# Mutating a minibinder against a Zophobas morio protein

The target is 2-aminoethanethiol dioxygenase-like isoform X1 from Zophobas morio.

Target sequence: MLALEKDSILYRLIFQANAFFSTFTPTTEACNELENLMRKATCKDLFITLNRVQKRPPISYSSIVETQNFSMGIFYLKEGYQIPLHDHPGMTVFSKVMHGRVHVRSFTWKEKDVSNKPSTFITTEKDGMLLREAVVIGDYVINSSDENCLLKISPFSANLHAITAISDCCFLDILGPPYKVGERDCHYYEEIELVSGGQPDDKTSVYLAELEENGYYCACVPYSGPKIGITDDIRLFS

Starting binder sequence: LLEALRKKAEESENPKIKRALEVDAKYVELSPEIYDVDDDDVYSIKPEELENGVKITVYLKNGESKEQDYRKI

The predicted pose of the binder on its target:
């Protein structure tokens, strides 16, 4: 059983993520400290090997640690596979591409007031789907070799995205509060192109249709690094 | 194994189990190494709904089993 050194990058990542997500209003300094640690982290620091990327299920997730306040894990995708367009309701997400290349297409809802009342809905004549207008705010490639291979999502900005593997890839995900069935659910969407050639109000706007709840499952594979005991408590972080 | 997973998916009335079996079948088709078993060795397939996912267990004729967990993310 591997002991996790307190000065290791992995230990420091877990410690800083816990500090960030355990506070009601985290400071800019706490955010920067977490981001700086993520920028320093290598595949070796996270116990990632290239053969694990190539031999895993086409889309898989390995959990490093999960707490009441945040989740940390590694997604692995084979070339050509996608984590479909989904949301992160009320969540903050930090992601870093650790290996390979990904294409990110990201969106924000056009109307800000979406809590209890969808701002706009359009029923198409084809199938009666409810559509909601969003703005494309990003369409870019991240390469793990780039100087800046971090992606950040806030509760109200870029909180919708699809991630496609351009090559075999993996990325570190640190997010909170965690998804919680029945309370903080992940919803999946499809971009809809209107038949009449109609465009949303501007050229960066698109229409999204929510997919049925049971549309996506991810293969879970055990983490190959040190086992992190939540019940062993905070002593590992102090 | 692939045809057995597809048949089990078609027979399933539980939407969560059906979807997980469809995903598993798709992954086995593209990456047969997931279970690393010969088709002739497969005895049965048992899907099981969990709180946040589905566990699929492949039982082999020699009494061994292999499993793959799927969860909603």
């Amino acid at each position: 059983m591997l002991a996790l050194e307190k000065d290791s990058i992995l230990y420091r990542l877990i410690f800083q993520a816990n500090a960030f997500f355990s506070t009601f209003t985290p400071t800019t300094e706490a955010c920067n400290e977490l981001e700086n640690l993520m920028r320093k982290a290598t595949c070796k620091d996270l116990f990632i090997t290239l053969n694990r990327v190539q031999k895993r299920p086409p889309i898989s997730y390995s959990s490093i640690v999960e707490t009441q306040n945040f989740s940390m894990g590694i997604f692995y995708l084979k070339e050509g596979y996608q984590i479909p367009l989904h949301d992160h309701p009320g969540m903050t997400v930090f992601s870093k591409v650790m290996h390979g290349r990904v294409h990110v297409r990201s969106f924000t809802w056009k109307e800000k007031d979406v809590s209890n009342k969808p701002s706009t809905f359009i029923t198409t004549e084809k199938d009666g789907m409810l559509l909601r207008e969003a703005v494309v705010i990003g369409d870019y490639v991240i390469n793990s070799s780039d100087e800046n291979c971090l992606l950040k999502i806030s509760p109200f900005s870029a909180n919708l995205h699809a991630i496609t593997a351009i090559s075999d890839c993996c990325f570190l995900d640190i997010l909170g509060p965690p998804y919680k069935v029945g309370e903080r659910d992940c919803h999946y969407y499809e971009e809809i192109e209107l038949v009449s050639g109609g465009q949303p109000d501007d050229k960066t706007s698109v229409y999204l249709a929510e997919l049925e709840e049971n549309g996506y499952y991810c293969a879970c594979v055990p983490y190959s690094g040190p086992k992190i005991g939540i019940t062993d408590d905070i002593r590992l972080f102090s | 194994l692939l045809e057995a997973l597809r048949k089990k998916a078609e027979e399933s009335e539980n939407p969560k189990i059906k979807r997980a079996l469809e995903v598993d079948a798709k992954y086995v088709e593209l990456s047969p190494e997931i279970y690393d078993v010969d088709d002739d060795d497969v005895y049965s397939i048992k899907p099981e709904e969990l709180e946040n996912g589905v566990k699929i267990t492949v039982y082999l004729k020699n009494g061994e089993s292999k499993e793959q967990d799927y969860r909603k993310i």

Every structure and outcome here comes from computational prediction, and none from an assay.

## Round 1: L30->E

Binder L30, in helix 2, rests against target Y81. Carrying L30->E, the binder outperforms the starting design in predicted binding and becomes the current lead. The glutamate still lies against Y81 and adds a hydrogen bond to it, which probably explains the gain. Nearby, binder E33 meets target K55, while binder S31 loses its hydrogen bond to target K78.

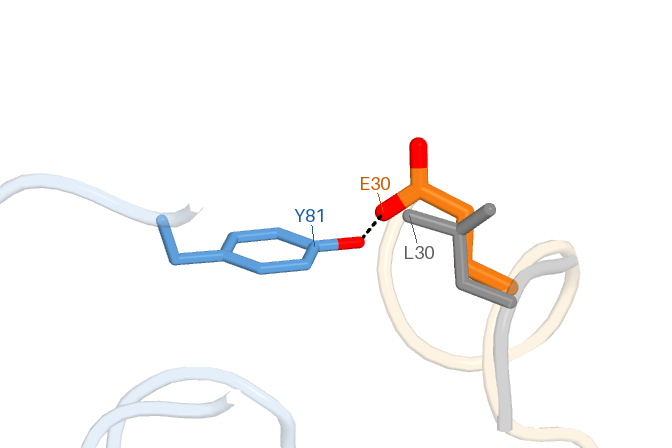
L30->E beside target Y81, with the old side chain in gray, the new one in orange and the target in blue. The close-ups each come from a single predicted structure, whose polar contacts are dashed; only those that persist from model to model count as bonds in the text.

## Round 2: E30->W/Y70->V

Consider E30->W/Y70->V. Binder E30 bonds to target Y81, and binder Y70, in strand 3, covers target Y217, C218 and A219. Predicted affinity is sharply lowered. No reliable pose emerges; either the lost hydrogen bond or the smaller side chain at position 70 could be responsible.

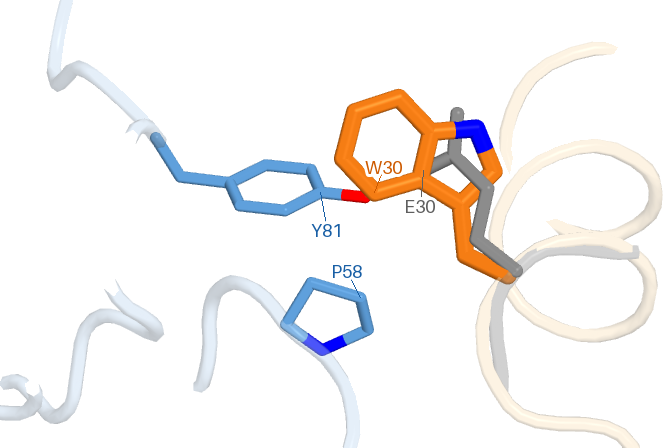
E30->W laid onto the earlier design's pose, near target P58 and Y81.

## Round 3: Y27->E/E30->D

Binder Y27, in helix 2, lies on target P57, P58 and I59 and hydrogen-bonds to the backbone of target Y217, while binder E30 engages target Y81. When modeled, Y27->E/E30->D appears to impair binding. The binder's placement becomes uncertain. A carboxylate plausibly suits that nonpolar patch poorly, though shortening residue 30 may also contribute.

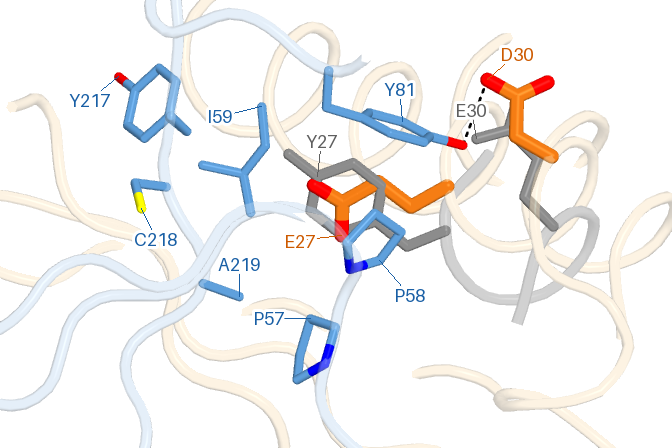
Y27->E/E30->D with target P57, P58, I59, Y81 and Y217.

## Round 4: V23->A/Y27->W

Binder V23 only grazes target G215 and Y217, a helical turn from where binder Y27 meets target P57 to I59. Introduce V23->A/Y27->W and the result is a decline in predicted binding. The alanine makes no lasting contact. The tryptophan touches target P58, I59 and Y81, giving up P57 and the backbone bond. The larger ring may fit less well, but its effect cannot be separated from the loss of valine.

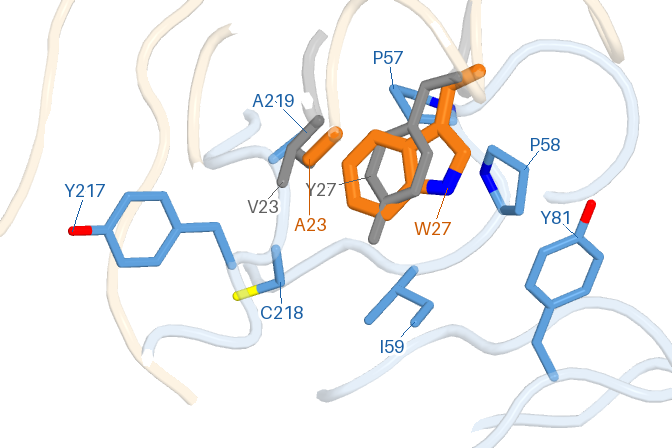
V23->A/Y27->W with target P57, P58, I59, Y81 and Y217.

## Round 5: Q68->T/D69->E

In strand 3, binder Q68 touches target A219 and bonds to the backbone of target C220, with which binder D69 pairs backbone to backbone. According to the prediction, the Q68->T/D69->E variant binds about as well as the current lead, which is retained. Threonine merely brushes A219, while glutamate preserves the pairing, presumably because a main-chain bond depends little on the side chain.

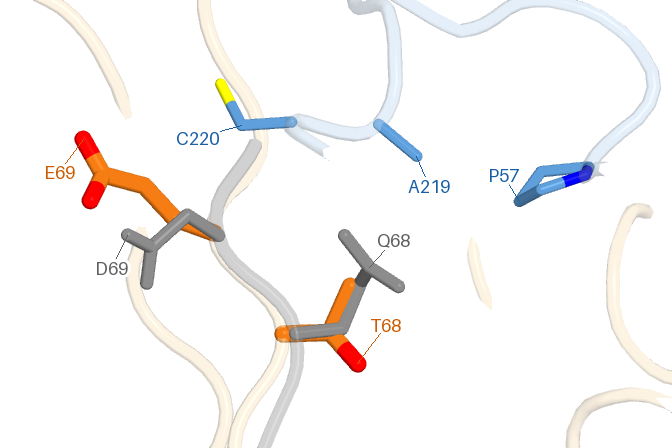
Q68->T/D69->E near target P57, A219 and C220.

## Round 6: Y27->R

Y27->R puts arginine in place of the binder ring lying on target P57, P58 and I59. For predicted binding, the mutation is very harmful. The model cannot settle on a pose. A likely reason is that a charged group pays heavily to shed water against a surface offering it no countercharge.

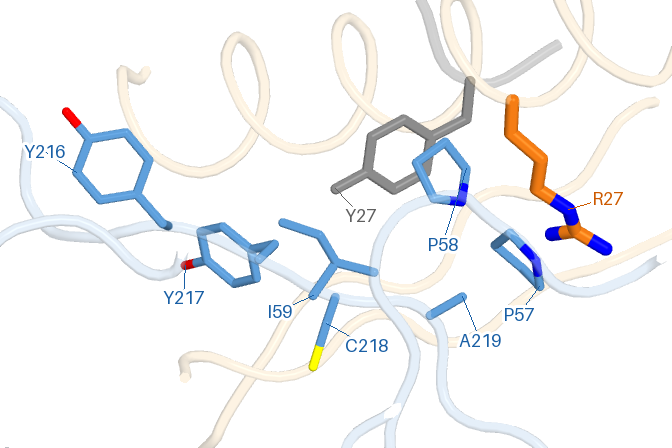
Y27->R with target P57 to I59 and Y216 to A219.

## Round 7: R19->E/Q68->Y

Binder R19, in helix 2, leans on target G215 and Y217, and binder Q68 contacts target A219 and C220. With R19->E/Q68->Y, the binder roughly matches the current lead in predicted binding, and neither mutation is kept. The glutamate still touches Y217, while the tyrosine turns to target P57. Both positions may be tolerant, or their effects may cancel.

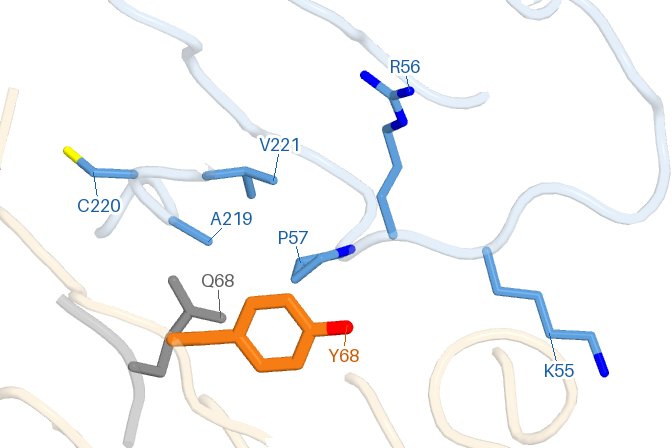
Q68->Y with target K55 to P57 and A219 to V221.

## Round 8: N52->Q

Consider N52->Q, at a binder loop residue that scarcely reaches target V181. Computed affinity is essentially neither raised nor lowered, so the lead stands. The glutamine finds no steady partner, suggesting that this position is peripheral.

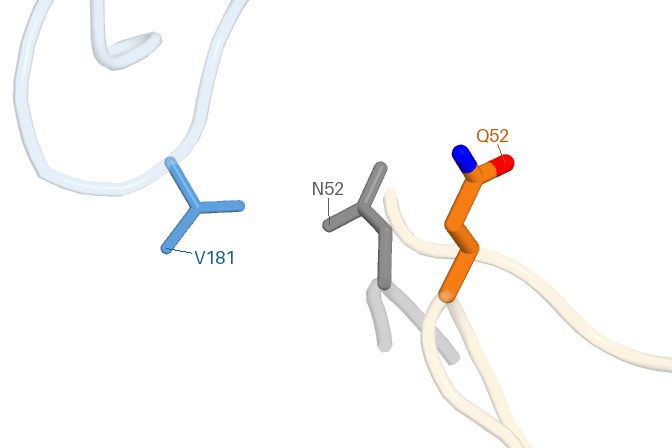
N52->Q near target V181.

## Round 9: Y27->F

Y27->F removes the hydroxyl from the binder residue that covers target P57 to I59 and bonds to the backbone of target Y217. In the model it appears to enhance binding, and the variant becomes the current lead. The hydrogen bond is gone but the packing survives; binder V23 now settles on target Y217, and binder I73 reaches target I59. The hydroxyl may have cost more to bury than its bond repaid.

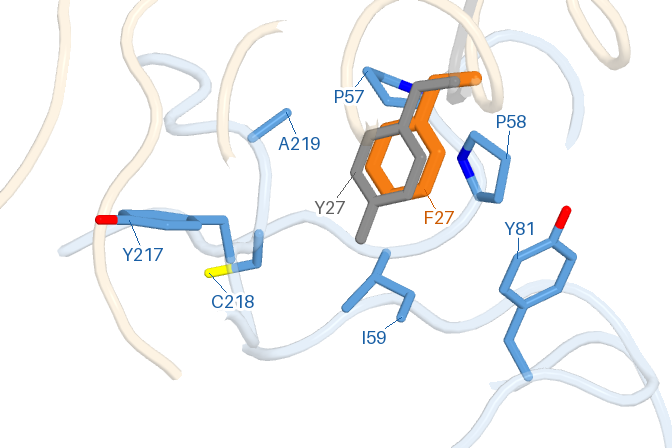
Y27->F with target P57, P58, I59, Y217 and A219.

## Round 10: S31->F

In the current lead, binder loop residue S31 again hydrogen-bonds to target K78. Introducing S31->F brings no real shift in predicted binding, and serine stays. The ring lies along target K55, R56 and P57, so new packing may roughly offset the lost bond.

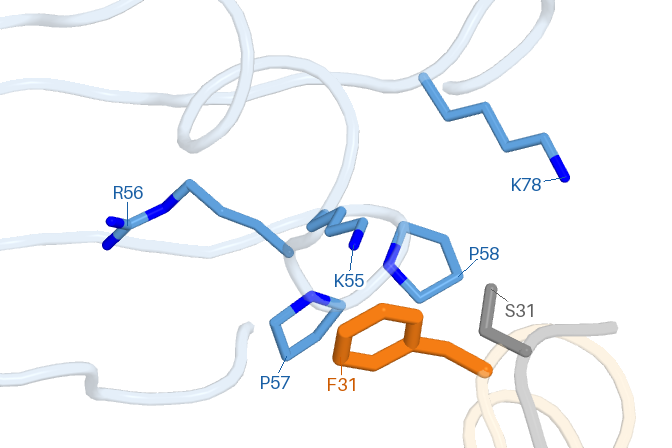
S31->F with target K55 to P58 and K78.

## Round 11: E33->P

Binder E33, in the same loop, makes only glancing contact with target K55. The E33->P variant is predicted to bind far worse than the current lead. It has no dependable pose, and so slight a contact does not explain the loss. Proline restricts the backbone and removes an amide hydrogen, which may distort the loop.

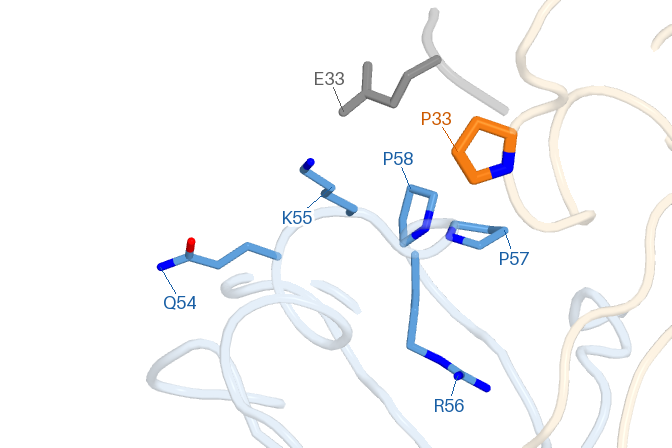
E33->P laid onto the earlier design's pose, beside target Q54 to P58.

## Round 12: K26->E/I34->W

Binder K26, in helix 2, hardly touches target Y81, and binder loop residue I34 sits on target P57. For predicted binding, K26->E/I34->W is beneficial, and both mutations pass into the current lead. The tryptophan spans target P57 and V221. Binder E26 takes over the Y81 hydrogen bond from binder E30, which now forms a salt bridge and a backbone hydrogen bond with target K78. Binder S31 bonds to the backbone of target R56. Broader packing, the rearranged polar network or both could account for the gain.

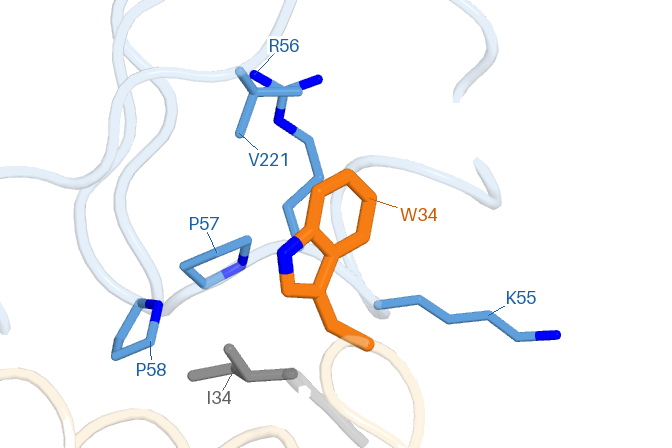
I34->W with target K55 to P58 and V221.

## Round 13: W34->L

W34->L shrinks the binder side chain that bridges target P57 and V221. This variant underperforms the current lead in modeled binding. Leucine keeps P57 but misses V221, and binder Y35 also loses its contact with P57. The reach of the indole seems to matter, which suggests that it contributes to the previous round's gain.

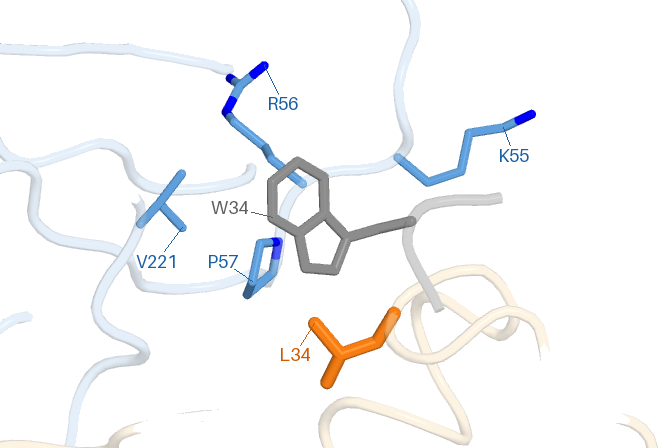
W34->L with target K55, R56, P57 and V221.

## Round 14: E26->W/Y70->A

Consider E26->W/Y70->A, where binder E26 bonds to target Y81 and binder Y70 lies across target Y217 to A219. Expected affinity is greatly lowered. The binder cannot be placed with confidence. As in round 2, losing the Y70 ring is a plausible cause, but both rounds also swap a helix glutamate for tryptophan, so neither isolates it.

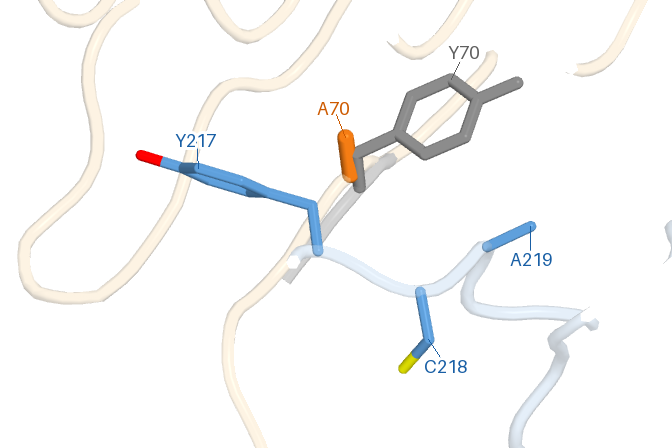
Y70->A with target Y217, C218 and A219.

## Round 15: S31->Y/W34->Y

Binder S31 bonds to the backbone of target R56, and binder W34 covers target P57 and V221. When modeled, S31->Y/W34->Y appears to impair binding severely. Binder Y31 rests on target K78, binder Y34 retains only P57, and binder E30 loses its backbone bond with K78. The loop probably suffers from giving up polar and nonpolar contacts together, though each mutation's share is unknown.

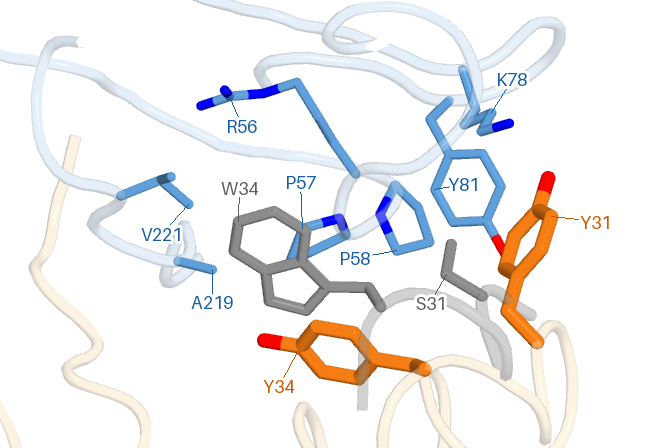
S31->Y/W34->Y with target R56, P57, K78 and V221.

## Round 16: E30->Y

Binder E30 touches target P58 and holds target K78 through a salt bridge and a backbone hydrogen bond. Introduce E30->Y and predicted binding declines. Tyrosine lies against target P58, K78 and Y81 but makes neither polar link. As with the original leucine, packing alone seems a poor substitute for what glutamate offers.

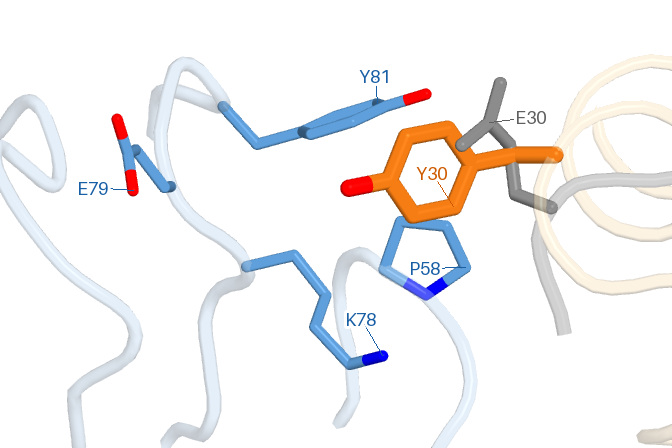
E30->Y with target P58, K78, E79 and Y81.

## Round 17: S31->D/Q68->E

Binder S31 and Q68 hydrogen-bond to the target backbone at R56 and C220, respectively. According to the prediction, the S31->D/Q68->E variant binds far worse than the current lead. The aspartate forms a salt bridge with target K78, but binder E30 loses its backbone bond there, and binder E68 has no stable contact. Earlier variants give up the C220 bond without evident cost, so the trouble may lie in the added negative charge or the disturbed loop.

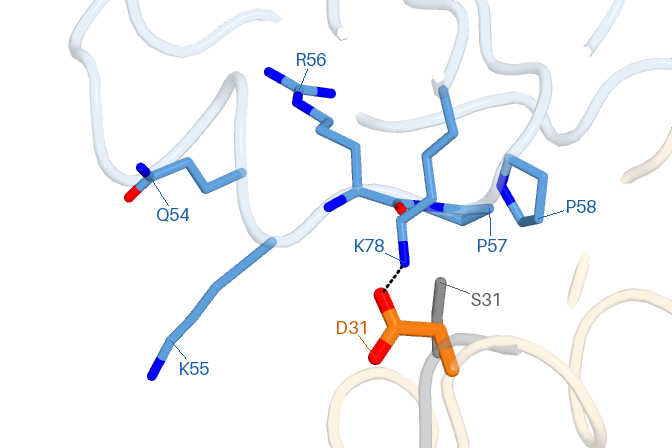
S31->D with target Q54 to P58 and K78.

## Round 18: F27->K

F27->K replaces the binder ring that now rests on target P58, I59 and A219. For computed binding, it is highly damaging. No trustworthy pose results. As with arginine, a flexible, charged side chain probably cannot stand in for a ring on this nonpolar surface.

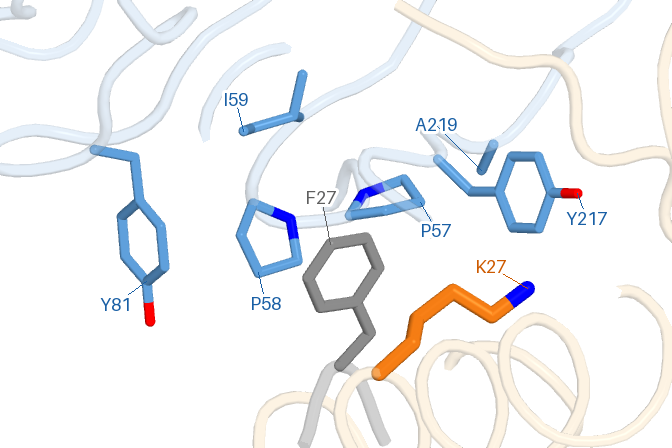
F27->K with target P57, P58, I59, Y217 and A219.

## The final design and what the target wants

The best design is the lead from round 12. It carries K26->E/Y27->F/L30->E/I34->W and is predicted to bind far better than the starting binder, with a confidently modeled interface.

Final binder sequence: LLEALRKKAEESENPKIKRALEVDAEFVEESPEWYDVDDDDVYSIKPEELENGVKITVYLKNGESKEQDYRKI

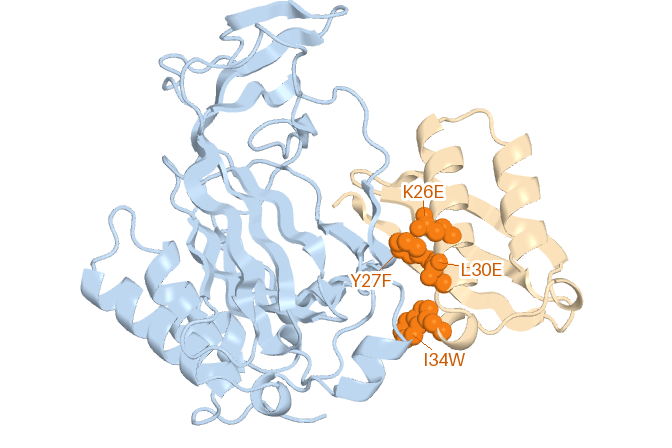
The final complex, with the target in pale blue, the binder in pale orange and the side chains that differ from the start as orange spheres.

The predictions favor aromatic packing on the target's nonpolar surface: phenylalanine at binder position 27 against target P58, I59 and A219, and tryptophan at binder position 34 across target P57 and V221. Alongside, they favor glutamates at binder positions 26 and 30, facing target Y81 and K78, although position 26 is never changed alone.

The favored models also pair binder D69, R71 and I73 backbone to backbone with target C220, C218 and Y216. Here the binder's Y70 ring and nonpolar I73 supply packing, a role inferred mainly from their contacts.

The predictions disfavor charge at binder position 27, leucine or tyrosine at 30, proline at 33 and a smaller side chain at 34. Paired mutations also caution, less directly, against shrinking binder Y70 or making positions 31 and 68 both acidic. Binder positions 19, 52 and 69 appear more forgiving of the substitutions tried.